# Tuning a nanobody against an AAA+ ATPase domain protein

The target is an AAA+ ATPase domain-containing protein, possibly just one domain of it.

Target sequence: MIEPIADNIIEKISQAAQLYYRLVLLAGPTGAGKTAALQMVHERTKAPLINVNLELSKRMLELTERQRVLQLPRLLAEIVSASASDVVLLDNIEVLFAIALQQDPLRLLQGLSRNTTIVAAWNGTIDKEHLSYATPDHPEYRRYPIKDFVLVSLNSIA

Starting nanobody: QVQLQESGGGLVMTGGSLRLSCAVSGRTVSSLNMAWFRQAPGKEREFVSGMLANSSFTYSADSVKDRFTISRDKTKNTVYLQMNSLKPEDTAVYYCAAVEGPSGLSPYGPEKYDYWGQGTQVTVSS

Here is the predicted structure of the unmutated complex.
């Protein structure tokens, strides 16, 4: 059932509204139901649901590699601000982790979350006090302390 | 102190529309977390729709998400519930509820809310 997860996400959005970084990460492995949960939140709140891979790829299509590195933070901010909403749901954020783009994805999301409440689907797992992206043998693997964001976990048990 | 007064209830046919109003006094409406609840006879008070303080963010119960819209008008210091495509099961007393910050409390439980109106009856007939 995804309805309890959507309720939890909405509760965390309410919790995050007064924080310095208004960032909620919906963490779980590929196939854990993150997209379905965000779709339910979209239906119940009308918060915009954005496919980040798709929207950034469209805007970077005619850019050189150097321009992509330099402009990605601004392009992402424009995508979020164009929705004109206090809460934005981000799905498919894997492009932010591309090595060639030279970004710090958590820092990008935290920066955006100063002005807009951000809920982002995060392909990763929780190991006690850290949140990972991908697996350790993957070139895009990242590991972050659980700090300065609100976490909603899928498949933390079983 | 914060006071809430609902109006706009009444009798309406299935498929019809109503707009409920909740006049707020004592505080600016935008500084409050606002919600609508309803209670049918013999049932517990249930969440309908809510809106966060200082935000355009709204959220609704699954049963009404495509039919009801919460909004506010800062000039009139009023919260509205636009109710479309009404069904007999929407028949209830509707209550406006509010709580001051901070955010982070569960928006769904009536125990979260400190201020309540006296309610307005909505009756949907066949």
């Amino acid at each position: 059932m995804i309805e309890p997860i959507a309720d939890n996400i909405i509760e965390k959005i309410s919790q995050a509204a007064q924080l310095y970084y208004r960032l909620v990460l919906l963490a779980g492995p590929t196939g854990a139901g993150k997209t379905a949960a965000l779709q339910m939140v979209h239906e119940r709140t009308k918060a915009p649901l954005i496919n980040v891979n798709l929207e950034l790829s469209k805007r970077m299509l005619e850019l050189t590699e150097r321009q992509r590195v330099l402009q990605l933070p601004r392009l992402l901010a424009e995508i979020v601000s164009a929705s004109a909403s206090d809460v934005v749901l981000l799905d498919n954020i894997e492009v932010l982790f591309a090595i060639a783009l030279q970004q710090d994805p958590l820092r990008l999301l935290q920066g955006l979350s100063r002005n807009t409440t951000i809920v982002a689907a995060w392909n990763g797992t929780i190991d006690k006090e850290h949140l990972s992206y991908a697996t350790p043998d993957h070139p895009e693997y990242r590991r972050y302390p659980i700090k300065d964001f609100v976490l909603v976990s899928l498949n933390s048990i079983a | 102190q914060v006071q809430l007064q609902e109006s706009g209830g009444g009798l309406v046919m299935t498929g019809g529309s109503l707009r409920l109003s909740c006049a707020v006094s004592g505080r600016t409406v935008s500084s409050l977390n606002m919600a609508w609840f309803r209670q049918a006879p013999g049932k517990e008070r249930e969440f309908v729709s809510g809106m966060l303080a200082n935000s355009s963010f709204t959220y609704s119960a699954d049963s009404v998400k495509d039919r009801f819209t919460i909004s506010r008008d800062k000039t009139k210091n009023t919260v509205y519930l636009q109710m479309n495509s009404l069904k007999p099961e929407d028949t209830a007393v509707y209550y406006c509820a509010a709580v001051e910050g901070p955010s982070g409390l569960s928006p769904y439980g009536p125990e979260k809310y400190d201020y309540w109106g006296q309610g307005t009856q909505v009756t949907v007939s066949s």

The target site combines two helical stretches, Asp7 to Ser14 and Glu43 to Thr45, with loop residues Lys46 and Asp86 and strand residue Val87. All structures and binding effects here are computed, not measured. Each trial mutates the best nanobody so far, the incumbent. Mutated residues always belong to the nanobody, and the residues they contact to the target.

## Trial 1

Q: Leu52 rests on target Ser14, Tyr59 rests on Ile10, and Gly104 grazes Gln15. What happens with isoleucine, methionine and tyrosine in their respective places?

A: Predicted affinity decreases, and no reliable binding pose emerges. Any of the three mutations could be responsible.

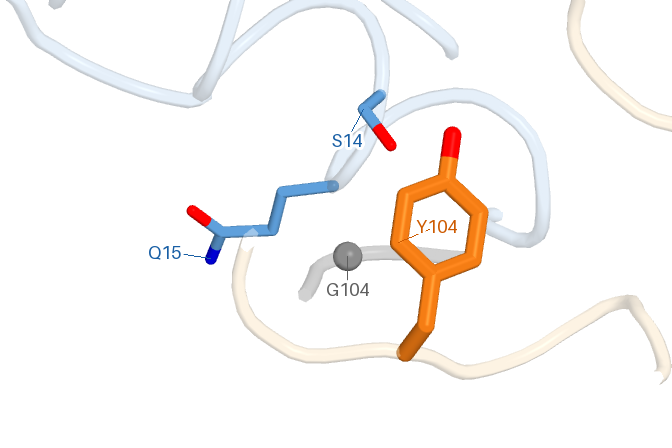
Tyrosine (orange) in place of Gly104 (gray), overlaid on the incumbent's pose, with target Ser14 and Gln15 (blue). Throughout, dashed lines are the polar contacts of just the one model drawn; a bond that most other predictions lack is treated as absent in the text.

## Trial 2

Q: In CDR3, Pro102 lies against target Gln18, and Ser103 brushes Ser14 and Gln15. How do tyrosine in place of Pro102 and leucine in place of Ser103 fare?

A: The variant scores below the incumbent, and its placement is uncertain. Added bulk or the loss of proline's stiffness may disturb the loop.

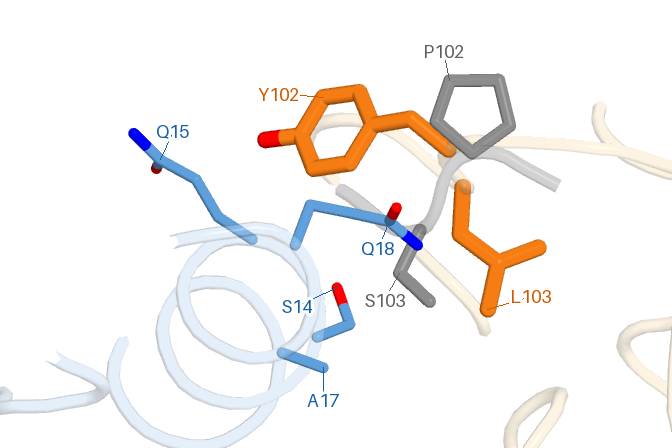
Tyrosine and leucine in place of Pro102 and Ser103, with target Ser14, Gln15 and Gln18.

## Trial 3

Q: Tyr59 meets target Ile10, Ser106 grazes Glu11, and Lys112 has no lasting contact. What about histidine in place of Tyr59 and arginine in place of both others?

A: This design is predicted to bind more weakly. Without a dependable pose, contacts cannot explain why.

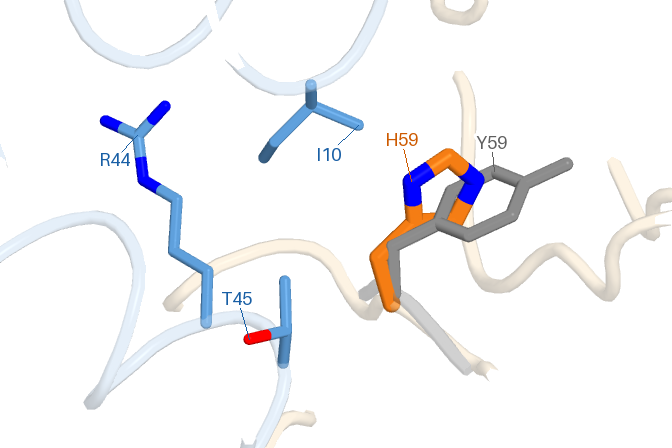
Histidine in place of Tyr59, with target Ile10, Arg44 and Thr45.

## Trial 4

Q: Leu105 lightly touches target Ser14, as Ser106 does Glu11. What follows from tyrosine in place of Leu105 and alanine in place of Ser106?

A: The predicted effect is negative, with no clear docking. These peripheral residues may help shape CDR3.

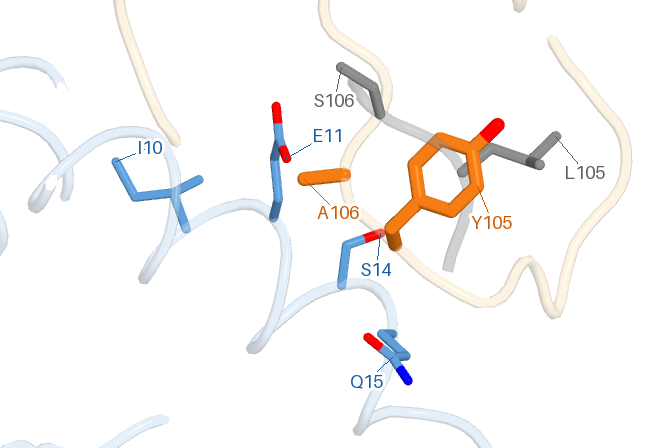
Tyrosine and alanine in place of Leu105 and Ser106, overlaid on the incumbent's pose, with target Glu11 and Ser14.

## Trial 5

Q: Phe57 in CDR2 nestles against target Ile13, Thr45 and Val87. What does methionine in its place do?

A: It is predicted to be damaging, and the pose becomes uncertain. Methionine is also hydrophobic, so this patch probably prefers the ring's broad, rigid shape.

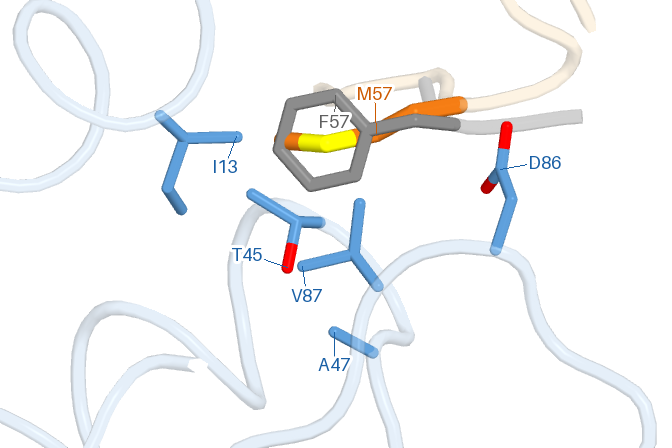
Methionine in place of Phe57, with target Ile13, Thr45 and Val87.

## Trial 6

Q: Leu52 in CDR2 leans on target Ser14. How does proline in its place fare?

A: Predicted affinity decreases, and the nanobody cannot be placed reliably. Proline has less reach and restricts the backbone, which may distort CDR2.

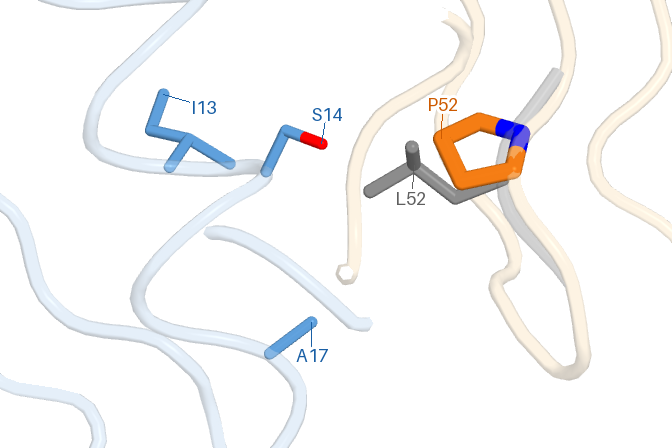
Proline in place of Leu52, overlaid on the incumbent's pose, with target Ile13, Ser14 and Ala17.

## Trial 7

Q: Pro107 in CDR3 sits against target Glu11. What happens with alanine in its place?

A: The variant scores below the incumbent and lacks a settled pose. Alanine may offer the helix too little surface.

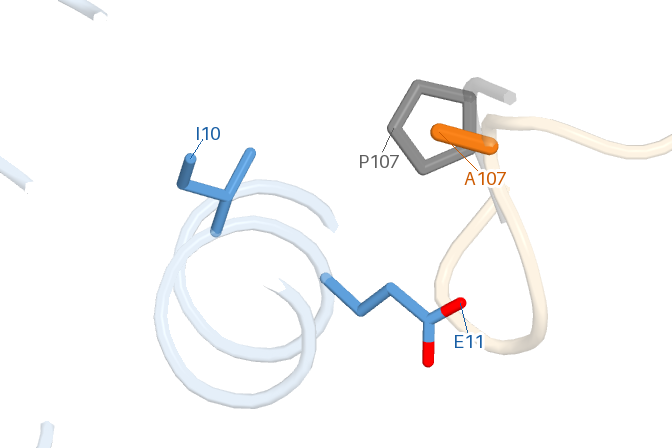
Alanine in place of Pro107, with target Ile10 and Glu11.

## Trial 8

Q: Ser56 hydrogen-bonds to target Asp86 through backbone and side chain, while Pro107 contacts Glu11. What about asparagine in place of Ser56 and leucine in place of Pro107?

A: Predicted affinity increases, and both mutations are carried forward. Leu107 spans Ile10, Glu11 and Ser14 and forms a backbone hydrogen bond with Glu11. Asn56 keeps only the backbone bond to Asp86, and nanobody Lys65 gains one to Lys46. Leucine's wider coverage is a plausible cause, though neither mutation is tested alone.

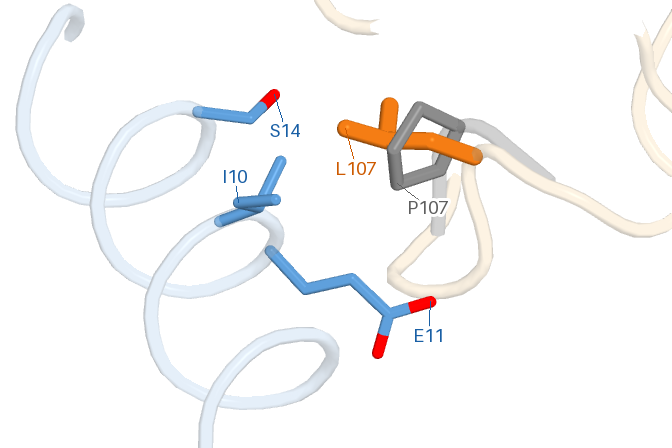
Leucine in place of Pro107, with target Ile10, Glu11 and Ser14.

## Trial 9

Q: Leu105 now skims target Glu11 and Gln15, while Tyr108 lies on Asp7 and Glu11 and hydrogen-bonds to Arg44. How do phenylalanine in place of Leu105 and lysine in place of Tyr108 fare?

A: The design is predicted to bind far more weakly, with no trustworthy pose. Despite the nearby acids, a positive charge may not make up for the lost ring, although Phe105 could also be responsible.

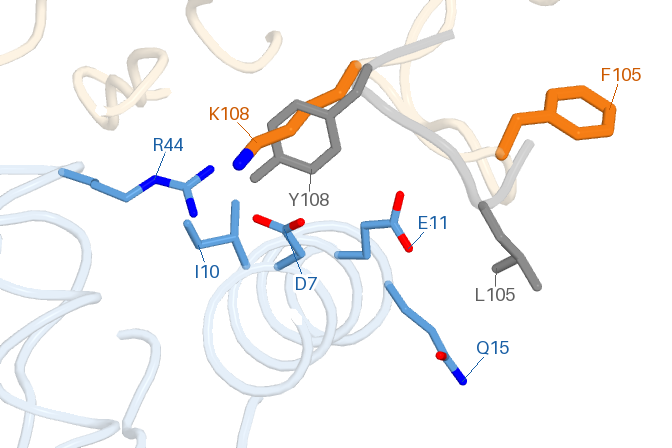
Phenylalanine and lysine in place of Leu105 and Tyr108, overlaid on the incumbent's pose, with target Asp7, Glu11, Gln15 and Arg44.

## Trial 10

Q: Thr58 in CDR2 just reaches target Arg44 and Thr45. What does arginine in its place do?

A: It is predicted to be tolerated, scoring about level, and is not kept. Arg58 makes the same glancing contacts, which may explain the indifference. Nanobody Lys65 loses its backbone bond to Lys46.

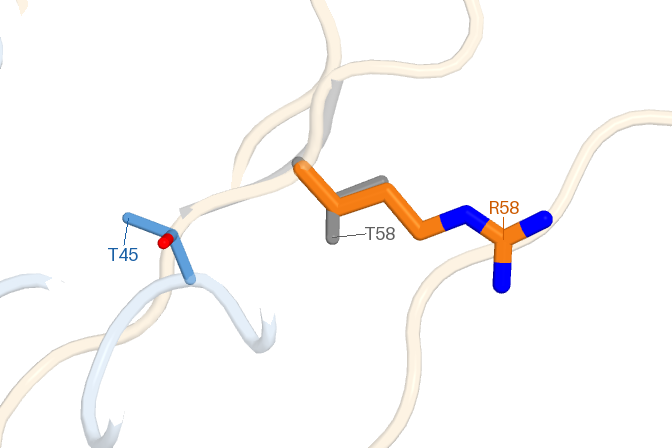
Arginine in place of Thr58, with target Thr45.

## Trial 11

Q: Ser106 has only marginal contact with target Glu11. What follows from threonine in its place?

A: Predicted affinity decreases sharply, and no convincing complex forms. Threonine keeps the hydroxyl, so its extra methyl group may crowd the interface or alter the loop's shape.

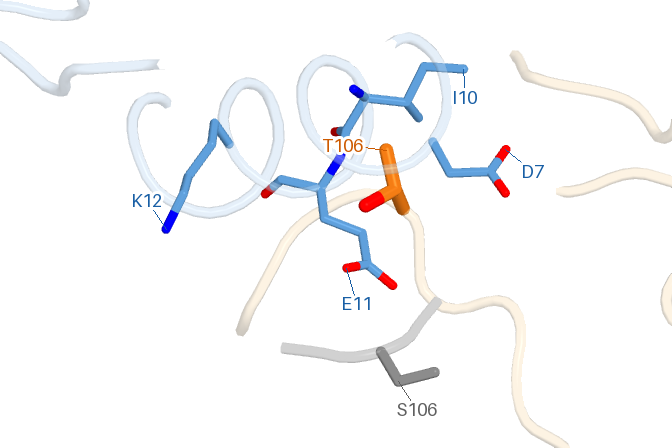
Threonine in place of Ser106, overlaid on the incumbent's pose, with target Asp7, Ile10 and Glu11.

## Trial 12

Q: Asn56 has its backbone bond to target Asp86, Phe57 covers Ile10, Ile13, Thr45 and Val87, and Ser106 brushes Glu11. What happens with glycine, alanine and lysine in their respective places?

A: The variant scores far below the incumbent, its position unresolved. Removing the ring probably uncovers the hydrophobic patch, though the other mutations may contribute.

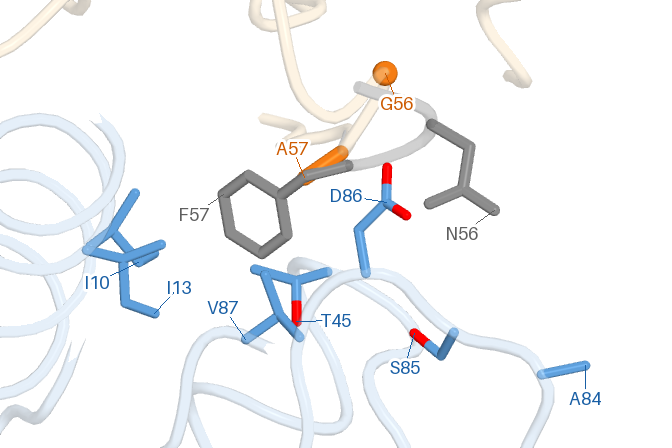
Glycine and alanine in place of Asn56 and Phe57, overlaid on the incumbent's pose, with target Ile13, Thr45, Asp86 and Val87.

## Trial 13

Q: Leu107 contacts target Ile10, Glu11 and Ser14, and Tyr108 contacts Asp7, Glu11 and Arg44. What about tyrosine in place of Leu107 and aspartate in place of Tyr108?

A: The predicted effect is strongly negative, and the docking is unreliable. Tyr107 may be too large, and Asp108 may be repelled by Asp7 and Glu11.

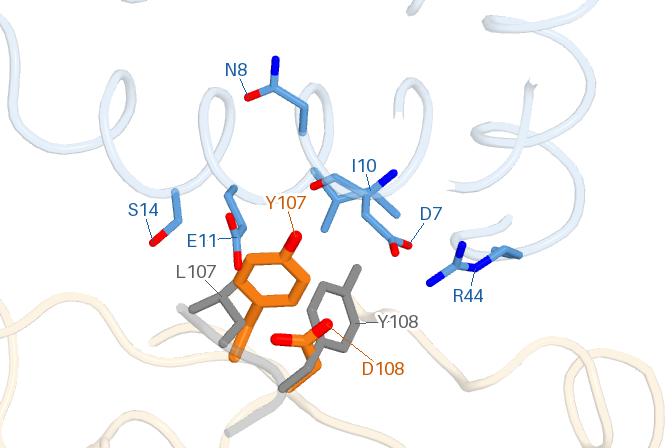
Tyrosine and aspartate in place of Leu107 and Tyr108, overlaid on the incumbent's pose, with target Asp7, Ile10, Glu11 and Arg44.

## Trial 14

Q: Tyr108 rests on target Asp7 and Glu11 and hydrogen-bonds to Arg44. How does phenylalanine in its place fare?

A: The design is predicted to bind far more tightly and becomes the incumbent. Phe108 loses the Arg44 bond but contacts Ile10 as well as Asp7 and Glu11. Nanobody Lys65 also loses its backbone bond to Lys46. Without the hydroxyl, the ring may settle closer to Ile10 and shed water more easily.

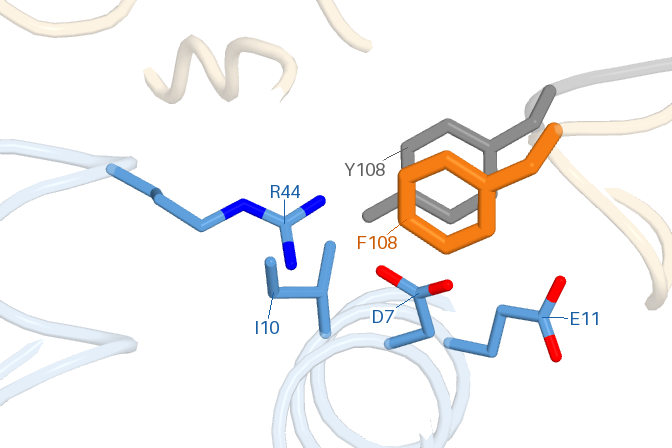
Phenylalanine in place of Tyr108, with target Asp7, Ile10, Glu11 and Arg44.

## Trial 15

Q: Leu32 and Asn33 in CDR1 and Glu100 in CDR3 make no persistent target contact. What follows from tyrosine, isoleucine and arginine in their respective places?

A: The set is predicted to be advantageous, and all three join the incumbent. None gains a stable contact, while Phe57 no longer rests on Ile10, nor Pro102 on Gln18. The contacts do not explain the gain.

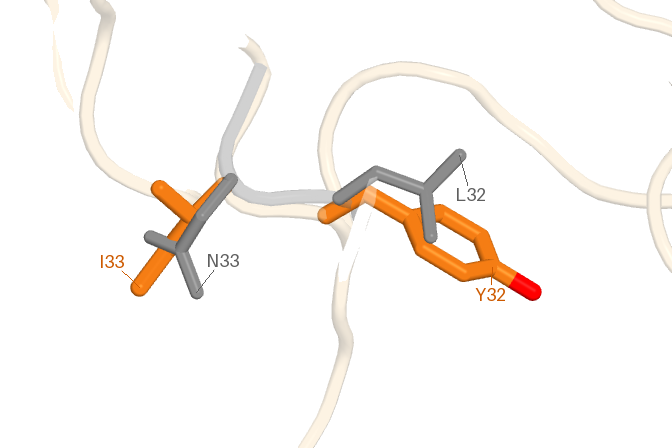
Tyrosine and isoleucine in place of Leu32 and Asn33, with no target residue near enough to draw.

## Trial 16

Q: Ser55 hydrogen-bonds to target Asp86, and Leu107 lies across Ile10, Glu11 and Ser14. What do glycine in place of Ser55 and lysine in place of Leu107 do?

A: Predicted affinity decreases greatly, leaving no credible pose. Glycine lacks the hydroxyl for Asp86, and lysine brings charge near Ile10; either could be costly.

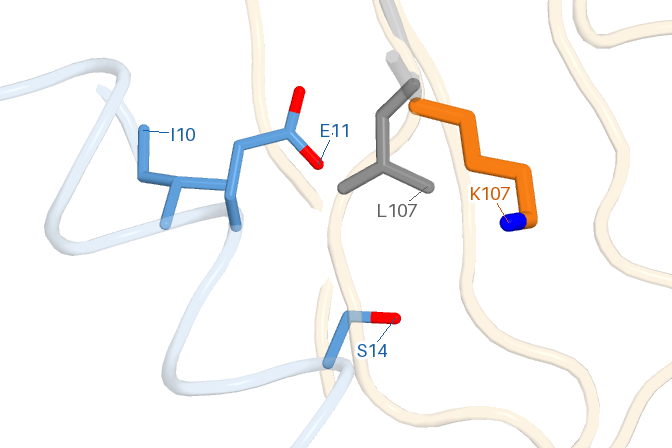
Lysine in place of Leu107, overlaid on the incumbent's pose, with target Ile10, Glu11 and Ser14.

## Trial 17

Q: Phe57 covers target Ile13, Thr45 and Val87, and Ser106 now hydrogen-bonds to Glu11. What happens with glutamine in place of Phe57 and threonine in place of Ser106?

A: The pair scores far below the incumbent, with no well-defined complex. Polar glutamine probably suits the patch poorly, but trial 11 suggests threonine alone could account for the loss.

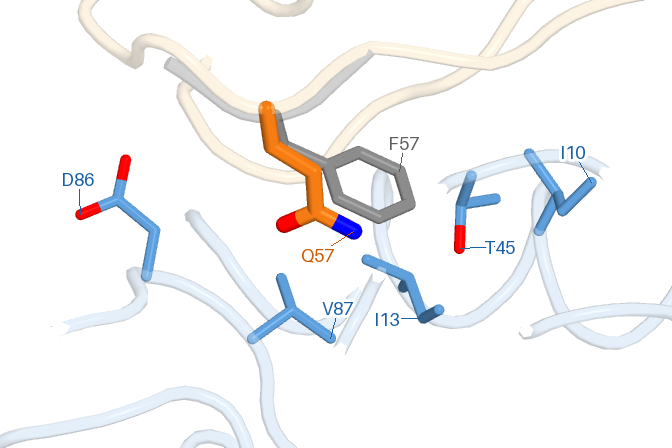
Glutamine in place of Phe57, overlaid on the incumbent's pose, with target Ile13, Thr45 and Val87.

## The resulting design

The best design comes from trial 15 and is predicted to bind far more tightly than the start, with a confidently modelled interface. It carries Tyr32, Ile33, Asn56, Arg100, Leu107 and Phe108.

Final nanobody: QVQLQESGGGLVMTGGSLRLSCAVSGRTVSSYIMAWFRQAPGKEREFVSGMLANSNFTYSADSVKDRFTISRDKTKNTVYLQMNSLKPEDTAVYYCAAVRGPSGLSLFGPEKYDYWGQGTQVTVSS

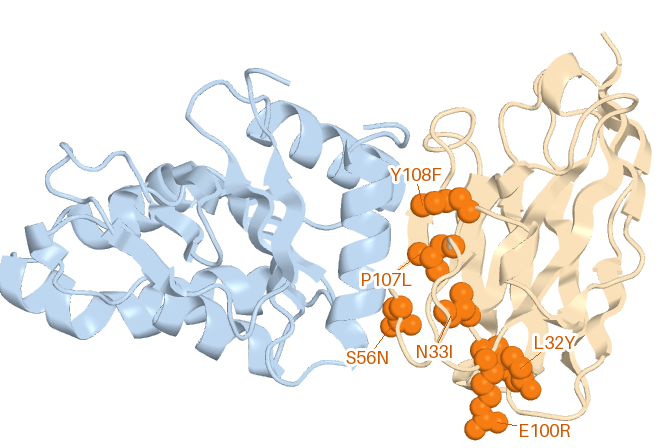
The final complex, with the target pale blue, the nanobody pale orange and mutated side chains as orange spheres.

## What this target wants

The predictions favor hydrophobic side chains at three nanobody positions: Phe57 on target Ile13, Thr45 and Val87; Leu107 across Ile10, Glu11 and Ser14; and Phe108 against Asp7, Ile10 and Glu11. Phenylalanine in place of Tyr108 is the only gain traced to a single mutation. Nanobody Leu52 and Tyr59 add packing on Ser14 and Ile10.

Polar contacts complete the modelled interface. Nanobody Ser55 and Asn56 hydrogen-bond to target Asp86, Ser60 to Arg44, and Ser106 to Glu11, while framework Lys65 and Asp66 form salt bridges with Glu43 and Lys46.

The predictions argue against methionine in place of Phe57, proline at 52, alanine at 107 and even the modest enlargement of Ser106 to threonine. Charged residues at 107 or 108 also look unfavorable despite the acidic helix, although that evidence comes only from combined mutations.